# Designing a minibinder against pseudouridine synthase

Our target is pseudouridine synthase from Thermoprotei.

Target sequence: MKEKASIEDLVRIERIINYQYGHNLGTKLLEIGSGDIYLVKSATGRLRYMYFRDYLIAVFRASDFSVLFTIRGAQVLKELVAFPHLRVVVENKVSKFIAEGRNVFAKHVIIVDLDLRAGDEVIVVNQRDDLLAVGKLVLSPFEIFSFRRGIAVKVRRGVGVDEVSEDSR

Starting binder: MRERLKKLLKAVMKLIAAYYKHLPKSGEEAREFKEELLELWLEIVEFLREGDATPEDIERLKKRYKEYVERFKKLKEEVEKEKQ

Predicted structure:
Amino acid sequence: MKEKASIEDLVRIERIINYQYGHNLGTKLLEIGSGDIYLVKSATGRLRYMYFRDYLIAVFRASDFSVLFTIRGAQVLKELVAFPHLRVVVENKVSKFIAEGRNVFAKHVIIVDLDLRAGDEVIVVNQRDDLLAVGKLVLSPFEIFSFRRGIAVKVRRGVGVDEVSEDSR
Amino acid sequence: MRERLKKLLKAVMKLIAAYYKHLPKSGEEAREFKEELLELWLEIVEFLREGDATPEDIERLKKRYKEYVERFKKLKEEVEKEKQ
């Protein structure tokens, strides 16, 4: 059952997101929506889901306490943090494949936020900064450039083909 | 050489970030500048990948970066004048 976040919950969520993502992302998110944040907790009180009003924007992963943004949450995130923060930028030509949920290969990455580390949750964008997907960075930025092989981002969810119909130009 | 290229790559990243902040969708000249910035970025990445840059290559890339900084300043001034 979704319940309105308490002040204590909001402070906790702010700190968790700021720690994981940096760039004051948690603080920025609460500045625009703290009164509209709703949570679902497990039977033991652990955070499971975060909603903005009726929209699911994040999932809390039990195994490592990671905050995993949904596509809708990532659309908000992208507006709150300036390029290049949290971004893996792919060639425009692969936009539809990534939007469909396919993994990002290192050879298709052209720009990456140099402060990212392997294991970080990232957003995948094209050369116009259009959101394509969310996922986990598997290779560090310089490994991506050095290897040019293998998966750079394990995509968790793509935005869908219709979200990128305008990027071919 | 590798550390000098990494430092230059970080500088070019800051210039690209400045483009996205001040010039996005500001017209044809700004879009052409973005493509040139991406070309500079990609050339540095290729040198990091291949490990074959010479000191002369690095100086050429630094000169190009400095030229692009000045071009960015001119484009930013032009956009700001159009808002008056």

Every structure here is modeled, and every effect on binding is a computed estimate that no experiment has tested.

## Helix 1 and the far end of helix 2

The variant M13→Q behaves as an improved binder in the prediction. On the binder's first helix, methionine rests against target P84 and I111. Glutamine keeps P84, settles against target D113 and L114, and hydrogen bonds to D113 and the backbone of L114. We can infer that an amide suits this loop because it answers polar groups that methionine leaves unpaired.

Elsewhere, binder A17 gains contact with target H85, binder Y20 and K34 lose their hydrogen bonds to the backbone of target Q127, and binder L38 eases off target I111. We carry Q13 forward in the running best.

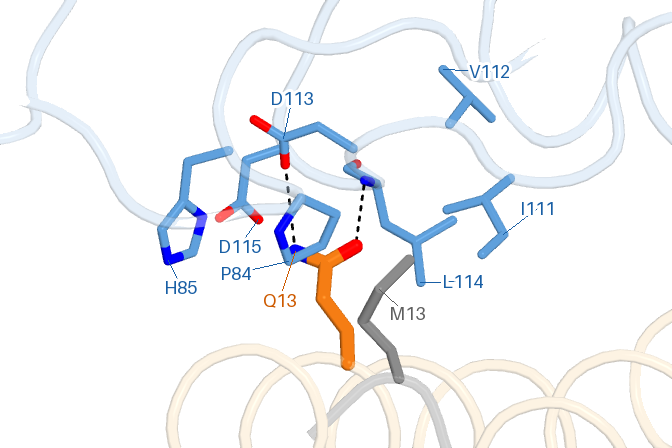
M13→Q beside target P84, D113 and L114, with the old side chain in gray, the new one in orange and target residues in blue. These views use one predicted model apiece and draw its polar contacts as dashes; the description keeps to bonds found in a majority of the models.

With K10→E, the binder is predicted to hold the target far less tightly. The lysine lies against target L114, and with glutamate the model finds no reliable placement for the binder. Perhaps lysine's long hydrocarbon stem covers that leucine in a way a shorter, acidic side chain cannot. We keep K10.

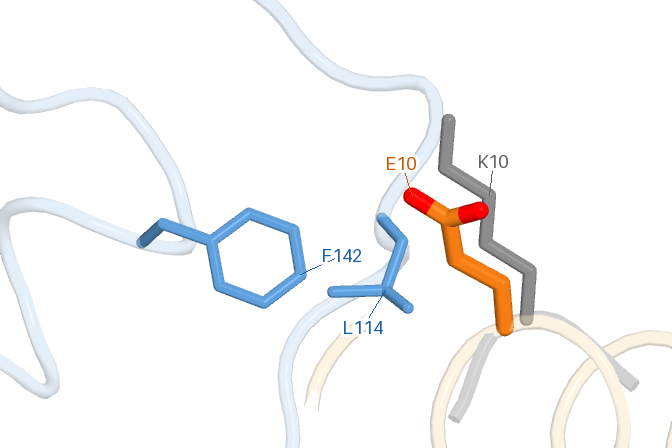
K10→E with target L114 and F142.

Now take Y20→L together with R49→Q: the pair is predicted to fall far short of the running best. Binder Y20 leans on target F83, while binder R49, on helix 2, hydrogen bonds to the backbone of target F145. The variant has no dependable bound structure. Losing the ring or losing arginine's reach could each matter, but we cannot separate them, and we adopt neither change.

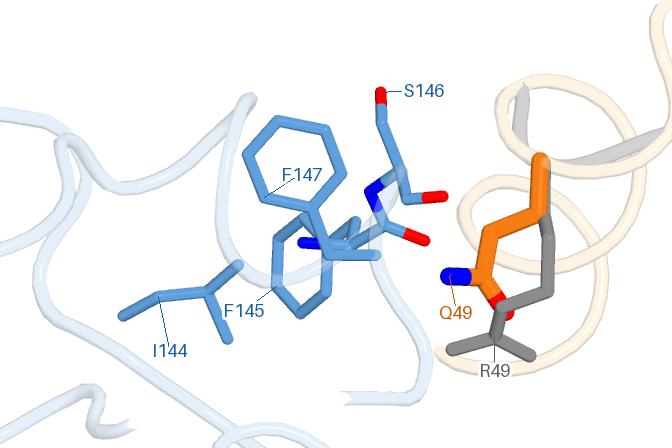
R49→Q, overlaid on the earlier design's pose, near target F145 and S146.

K21→E is worth a look, because it greatly improves predicted binding. Neither side chain makes a lasting contact with the target, so the contacts don't explain this. Helix 1 is rich in lysine, and an acid might ease repulsion within the binder, though that is only a guess. E21 joins Q13 in the running best.

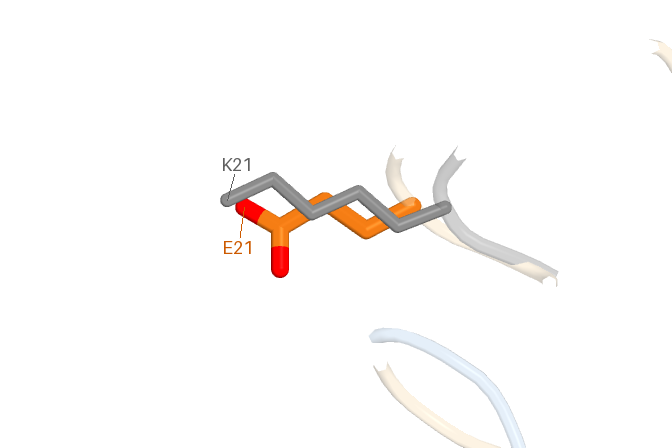
K21→E, with no target residue close enough to draw.

Were the binder to take on R49→M, we would expect a large loss of binding. Arginine touches target F145 and hydrogen bonds to its backbone, despite the positive charge of target R148 nearby. Methionine removes that like-charge pairing, yet the model can no longer place the binder with confidence. A long side chain that donates hydrogen bonds may be worth more here than relief from repulsion. R49 stays.

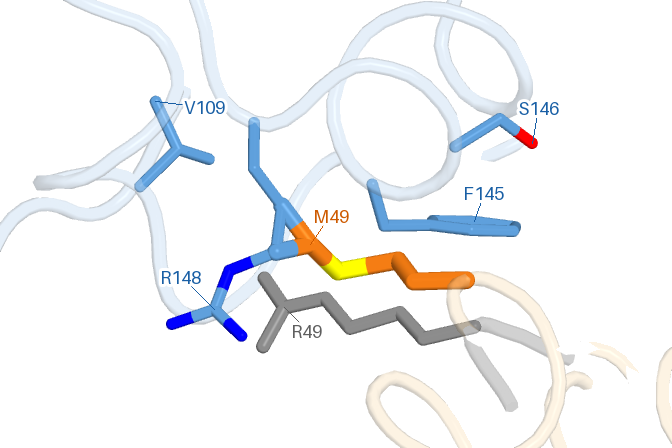
R49→M beside target F145, S146 and R148.

The bottom line on L9→I with Y20→R: much poorer predicted binding. In the running best, binder L9 meets target L114 and binder Y20 meets target F83; for the variant, no convincing complex emerges. Isoleucine branches close to the backbone, and arginine puts a charge where a ring was. Either could upset these hydrophobic contacts, and we leave both behind.

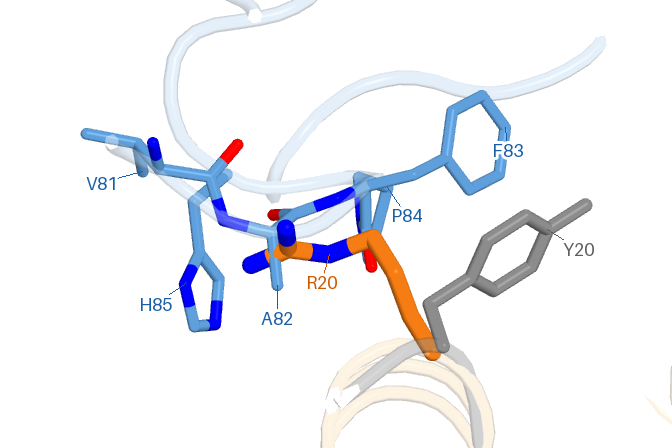
Y20→R, overlaid on the earlier design's pose, near target F83, P84 and H85.

## Along helix 2

The variant carrying R49→F and E50→Y behaves, in the model, as a badly compromised binder. Binder E50 has no persistent partner on the target, whereas R49 has its hydrogen bond to target F145, which phenylalanine's ring cannot make. The new binding position is uncertain. Since replacing R49 alone was already costly, I suspect that change, but this pair cannot establish it. We keep neither.

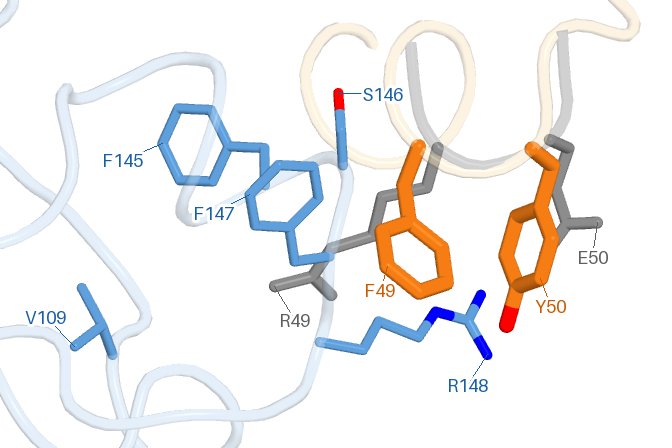
R49→F and E50→Y, overlaid on the earlier design's pose, near target F145, S146 and R148.

With E50→M, the binder is predicted to bind about as tightly as the running best. Methionine, like glutamate, forms no stable contact with the target, which suggests that the negative charge here is dispensable. We stay with E50.

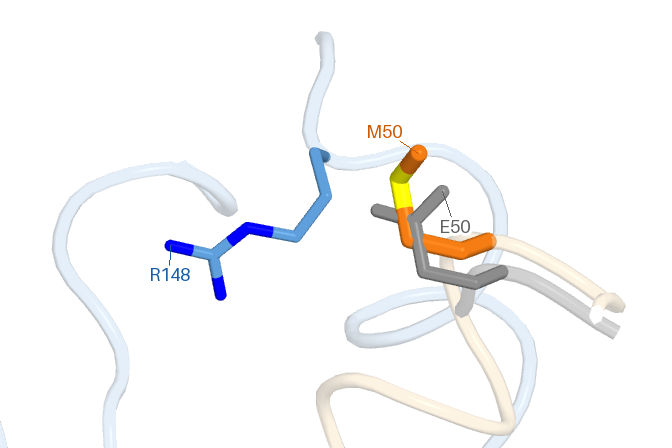
E50→M with target R148.

Set L42→M against the running best, and the prediction is roughly a tie. Leucine only grazes target I110, while methionine rests against it more fully. So a closer contact need not bring a computed gain, and L42 stays.

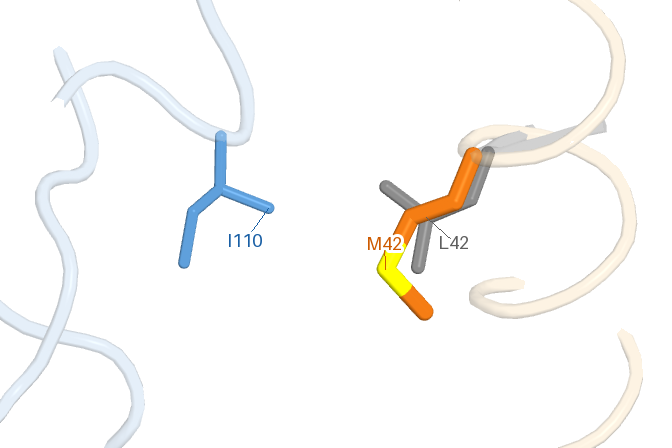
L42→M beside target I110.

## The target's surface around I111 and L114

Q13→M with L38→F deserves a look, because it severely impairs predicted binding. Phenylalanine lies against target F83 and I111, where leucine merely brushed I111. Methionine still touches target D113 and L114, but gives up glutamine's hydrogen bonds and its contact with target P84. The added packing apparently does not make up for those losses, though we cannot judge F38 by itself. The running best stands.

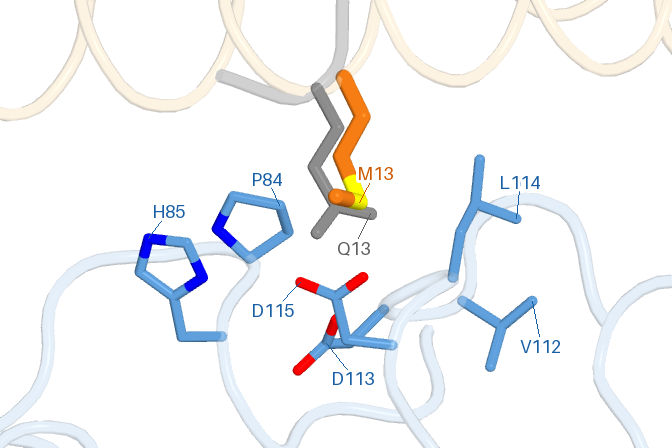
Q13→M among target P84, D113 and L114.

If the binder took on Q13→V, the expected result would be a steep loss of binding. Valine has no amide to hydrogen bond with target D113 or the L114 backbone, and the model cannot settle on a bound arrangement. Its short, branched side chain is also less comfortable in a helix, which may add to the cost. We hold on to Q13.

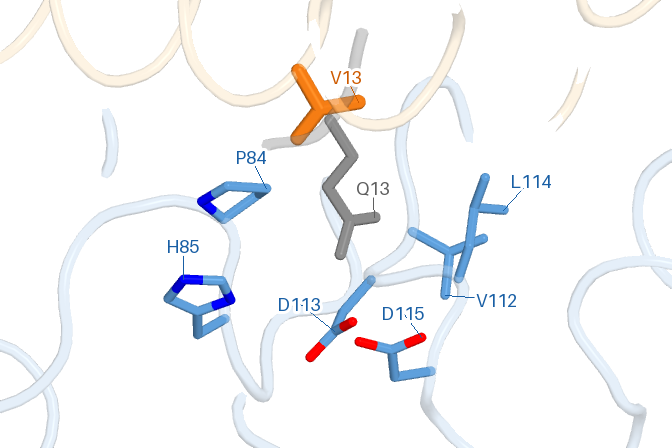
Q13→V with target P84, D113 and L114.

## The edges of the interface

The verdict on L48→E: far poorer predicted binding. Leucine sits against the ring of target F142, and the glutamate variant yields no trustworthy complex. The likely difficulty is that a carboxylate gives up water beside a hydrophobic ring and gets little in return. We drop this change.

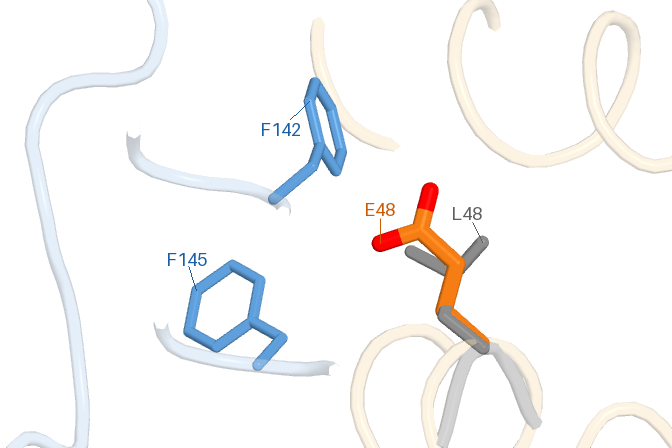
L48→E, overlaid on the earlier design's pose, near target F142 and F145.

The variant E50→D behaves as a much weaker binder in the prediction. Neither acid engages the target consistently, so the contacts offer no explanation. Aspartate favors helices less than glutamate or methionine does, so one plausible reading is that this position helps maintain the end of helix 2. The running best is unchanged.

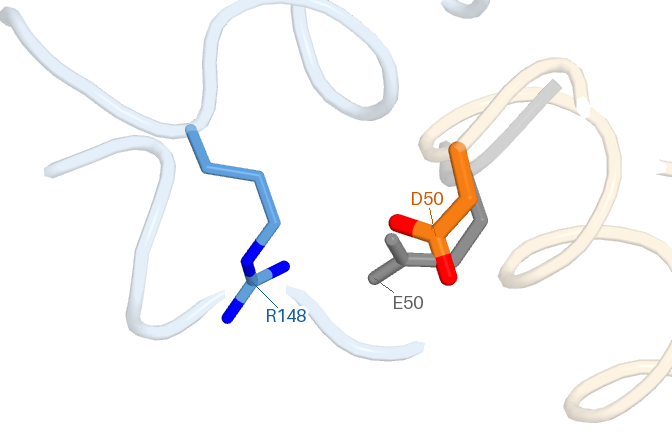
E50→D with target R148.

With Y20→L and E50→N, the binder is expected to grip the target much less tightly. We remove the ring that lay against target F83, and the binder's placement becomes unreliable. Every variant replacing Y20 has fared badly, but each has carried a second change. Here asparagine, another poor helix former, could also be responsible. Neither change goes forward.

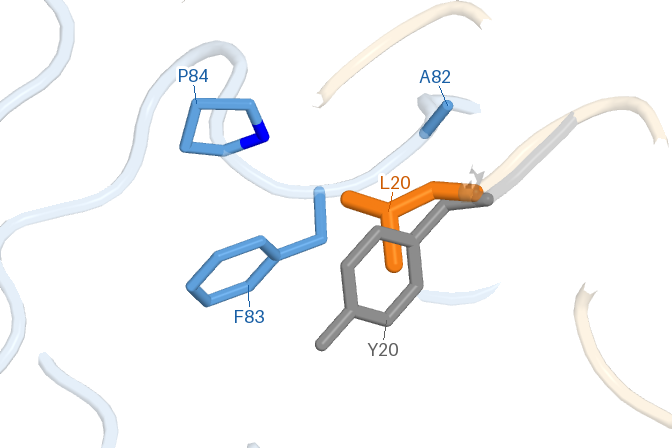
Y20→L, overlaid on the earlier design's pose, near target A82, F83 and P84.

## From target L114 to F142 and F145

Compare W41→I with the running best, and it is predicted to underperform by a wide margin. Tryptophan spans target I111, L114 and F145, while its ring NH hydrogen bonds to the backbone of target I110. With isoleucine, no clear binding mode appears. Presumably this site needs the broad ring, the hydrogen bond or both, and isoleucine offers neither. We retain W41.

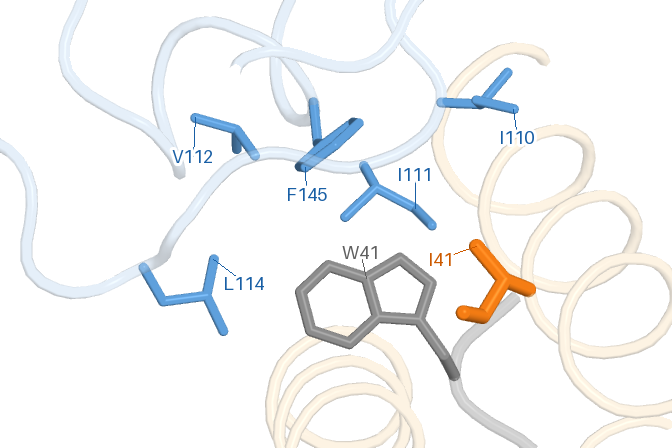
W41→I among target I110, I111, L114 and F145.

Q13→M on its own is worth examining, because it sharply weakens predicted binding. Methionine again stays against target D113 and L114 while losing the hydrogen bonds and the contact with target P84. So this change is enough to do harm without F38. Methionine is about as long as glutamine, which points to the amide as the useful feature. Q13 remains.

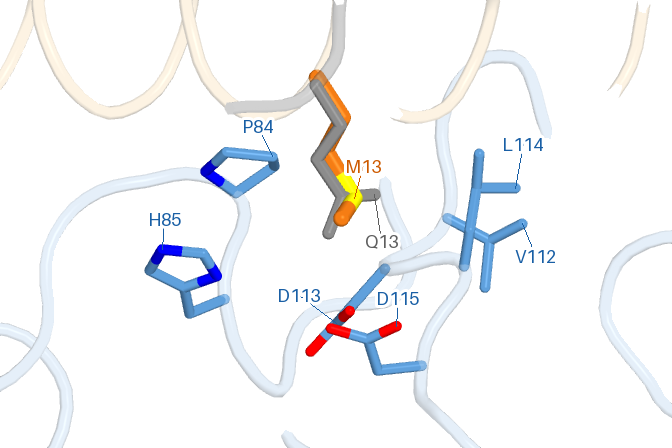
Q13→M beside target P84, D113 and L114.

Were the binder to take on L48→Y and E50→K, the predicted result would be an improvement in binding. Tyrosine keeps leucine's contact with target F142, and lysine, like glutamate, finds no regular partner on the target. Meanwhile binder L9 gains contact with target F142, binder I16 gains target P84, and binder R2 loses its hydrogen bond to target S146.

An aromatic neighbor may suit target F142, and lysine sits comfortably in a helix, but the changes arrive together and we cannot credit either alone. We carry both forward.

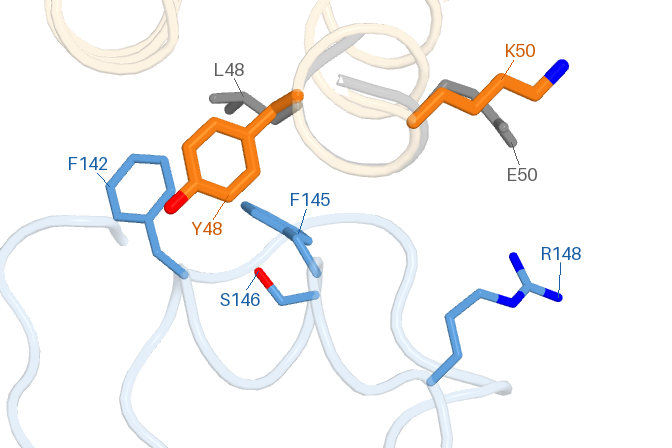
L48→Y and E50→K with target F142, F145, S146 and R148.

## The whole interface

The best design overall combines M13→Q, K21→E, L48→Y and E50→K. It is predicted to bind far better than the starting binder, and its interface is modeled with confidence.

Final binder: MRERLKKLLKAVQKLIAAYYEHLPKSGEEAREFKEELLELWLEIVEFYRKGDATPEDIERLKKRYKEYVERFKKLKEEVEKEKQ

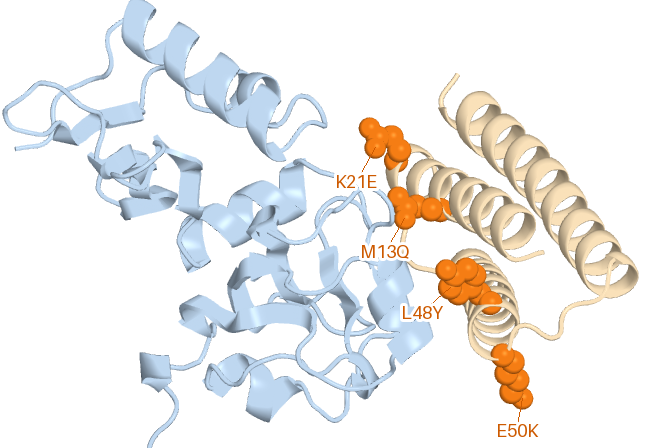
The final complex, with the target in pale blue, the binder in pale orange and the side chains that differ from the start as orange spheres.

So what does this target want? The predictions favor a largely hydrophobic face across two helices, with well-placed hydrogen bonds. At binder position 13, they favor glutamine, bonding to target D113 and the L114 backbone. At position 41, they favor tryptophan, covering target I111, L114 and F145 and bonding to the I110 backbone.

Around these, binder L9, V45 and Y48 cover the target's F142 and F145 patch, binder I16 and Y20 meet target F83, and binder K10 lies against target L114. The case for a ring at position 20 rests only on paired changes. Arginine is favored at 49, although in the final model it lies against target R148 without its earlier hydrogen bond, so the reason remains uncertain. Away from direct contact, the predictions favor glutamate at 21 and seem to prefer a helix-friendly residue at 50.

They argue against acids at binder positions 10 and 48, aspartate at 50, methionine or valine at 13, methionine at 49, and trading the tryptophan at 41 for a smaller side chain like isoleucine.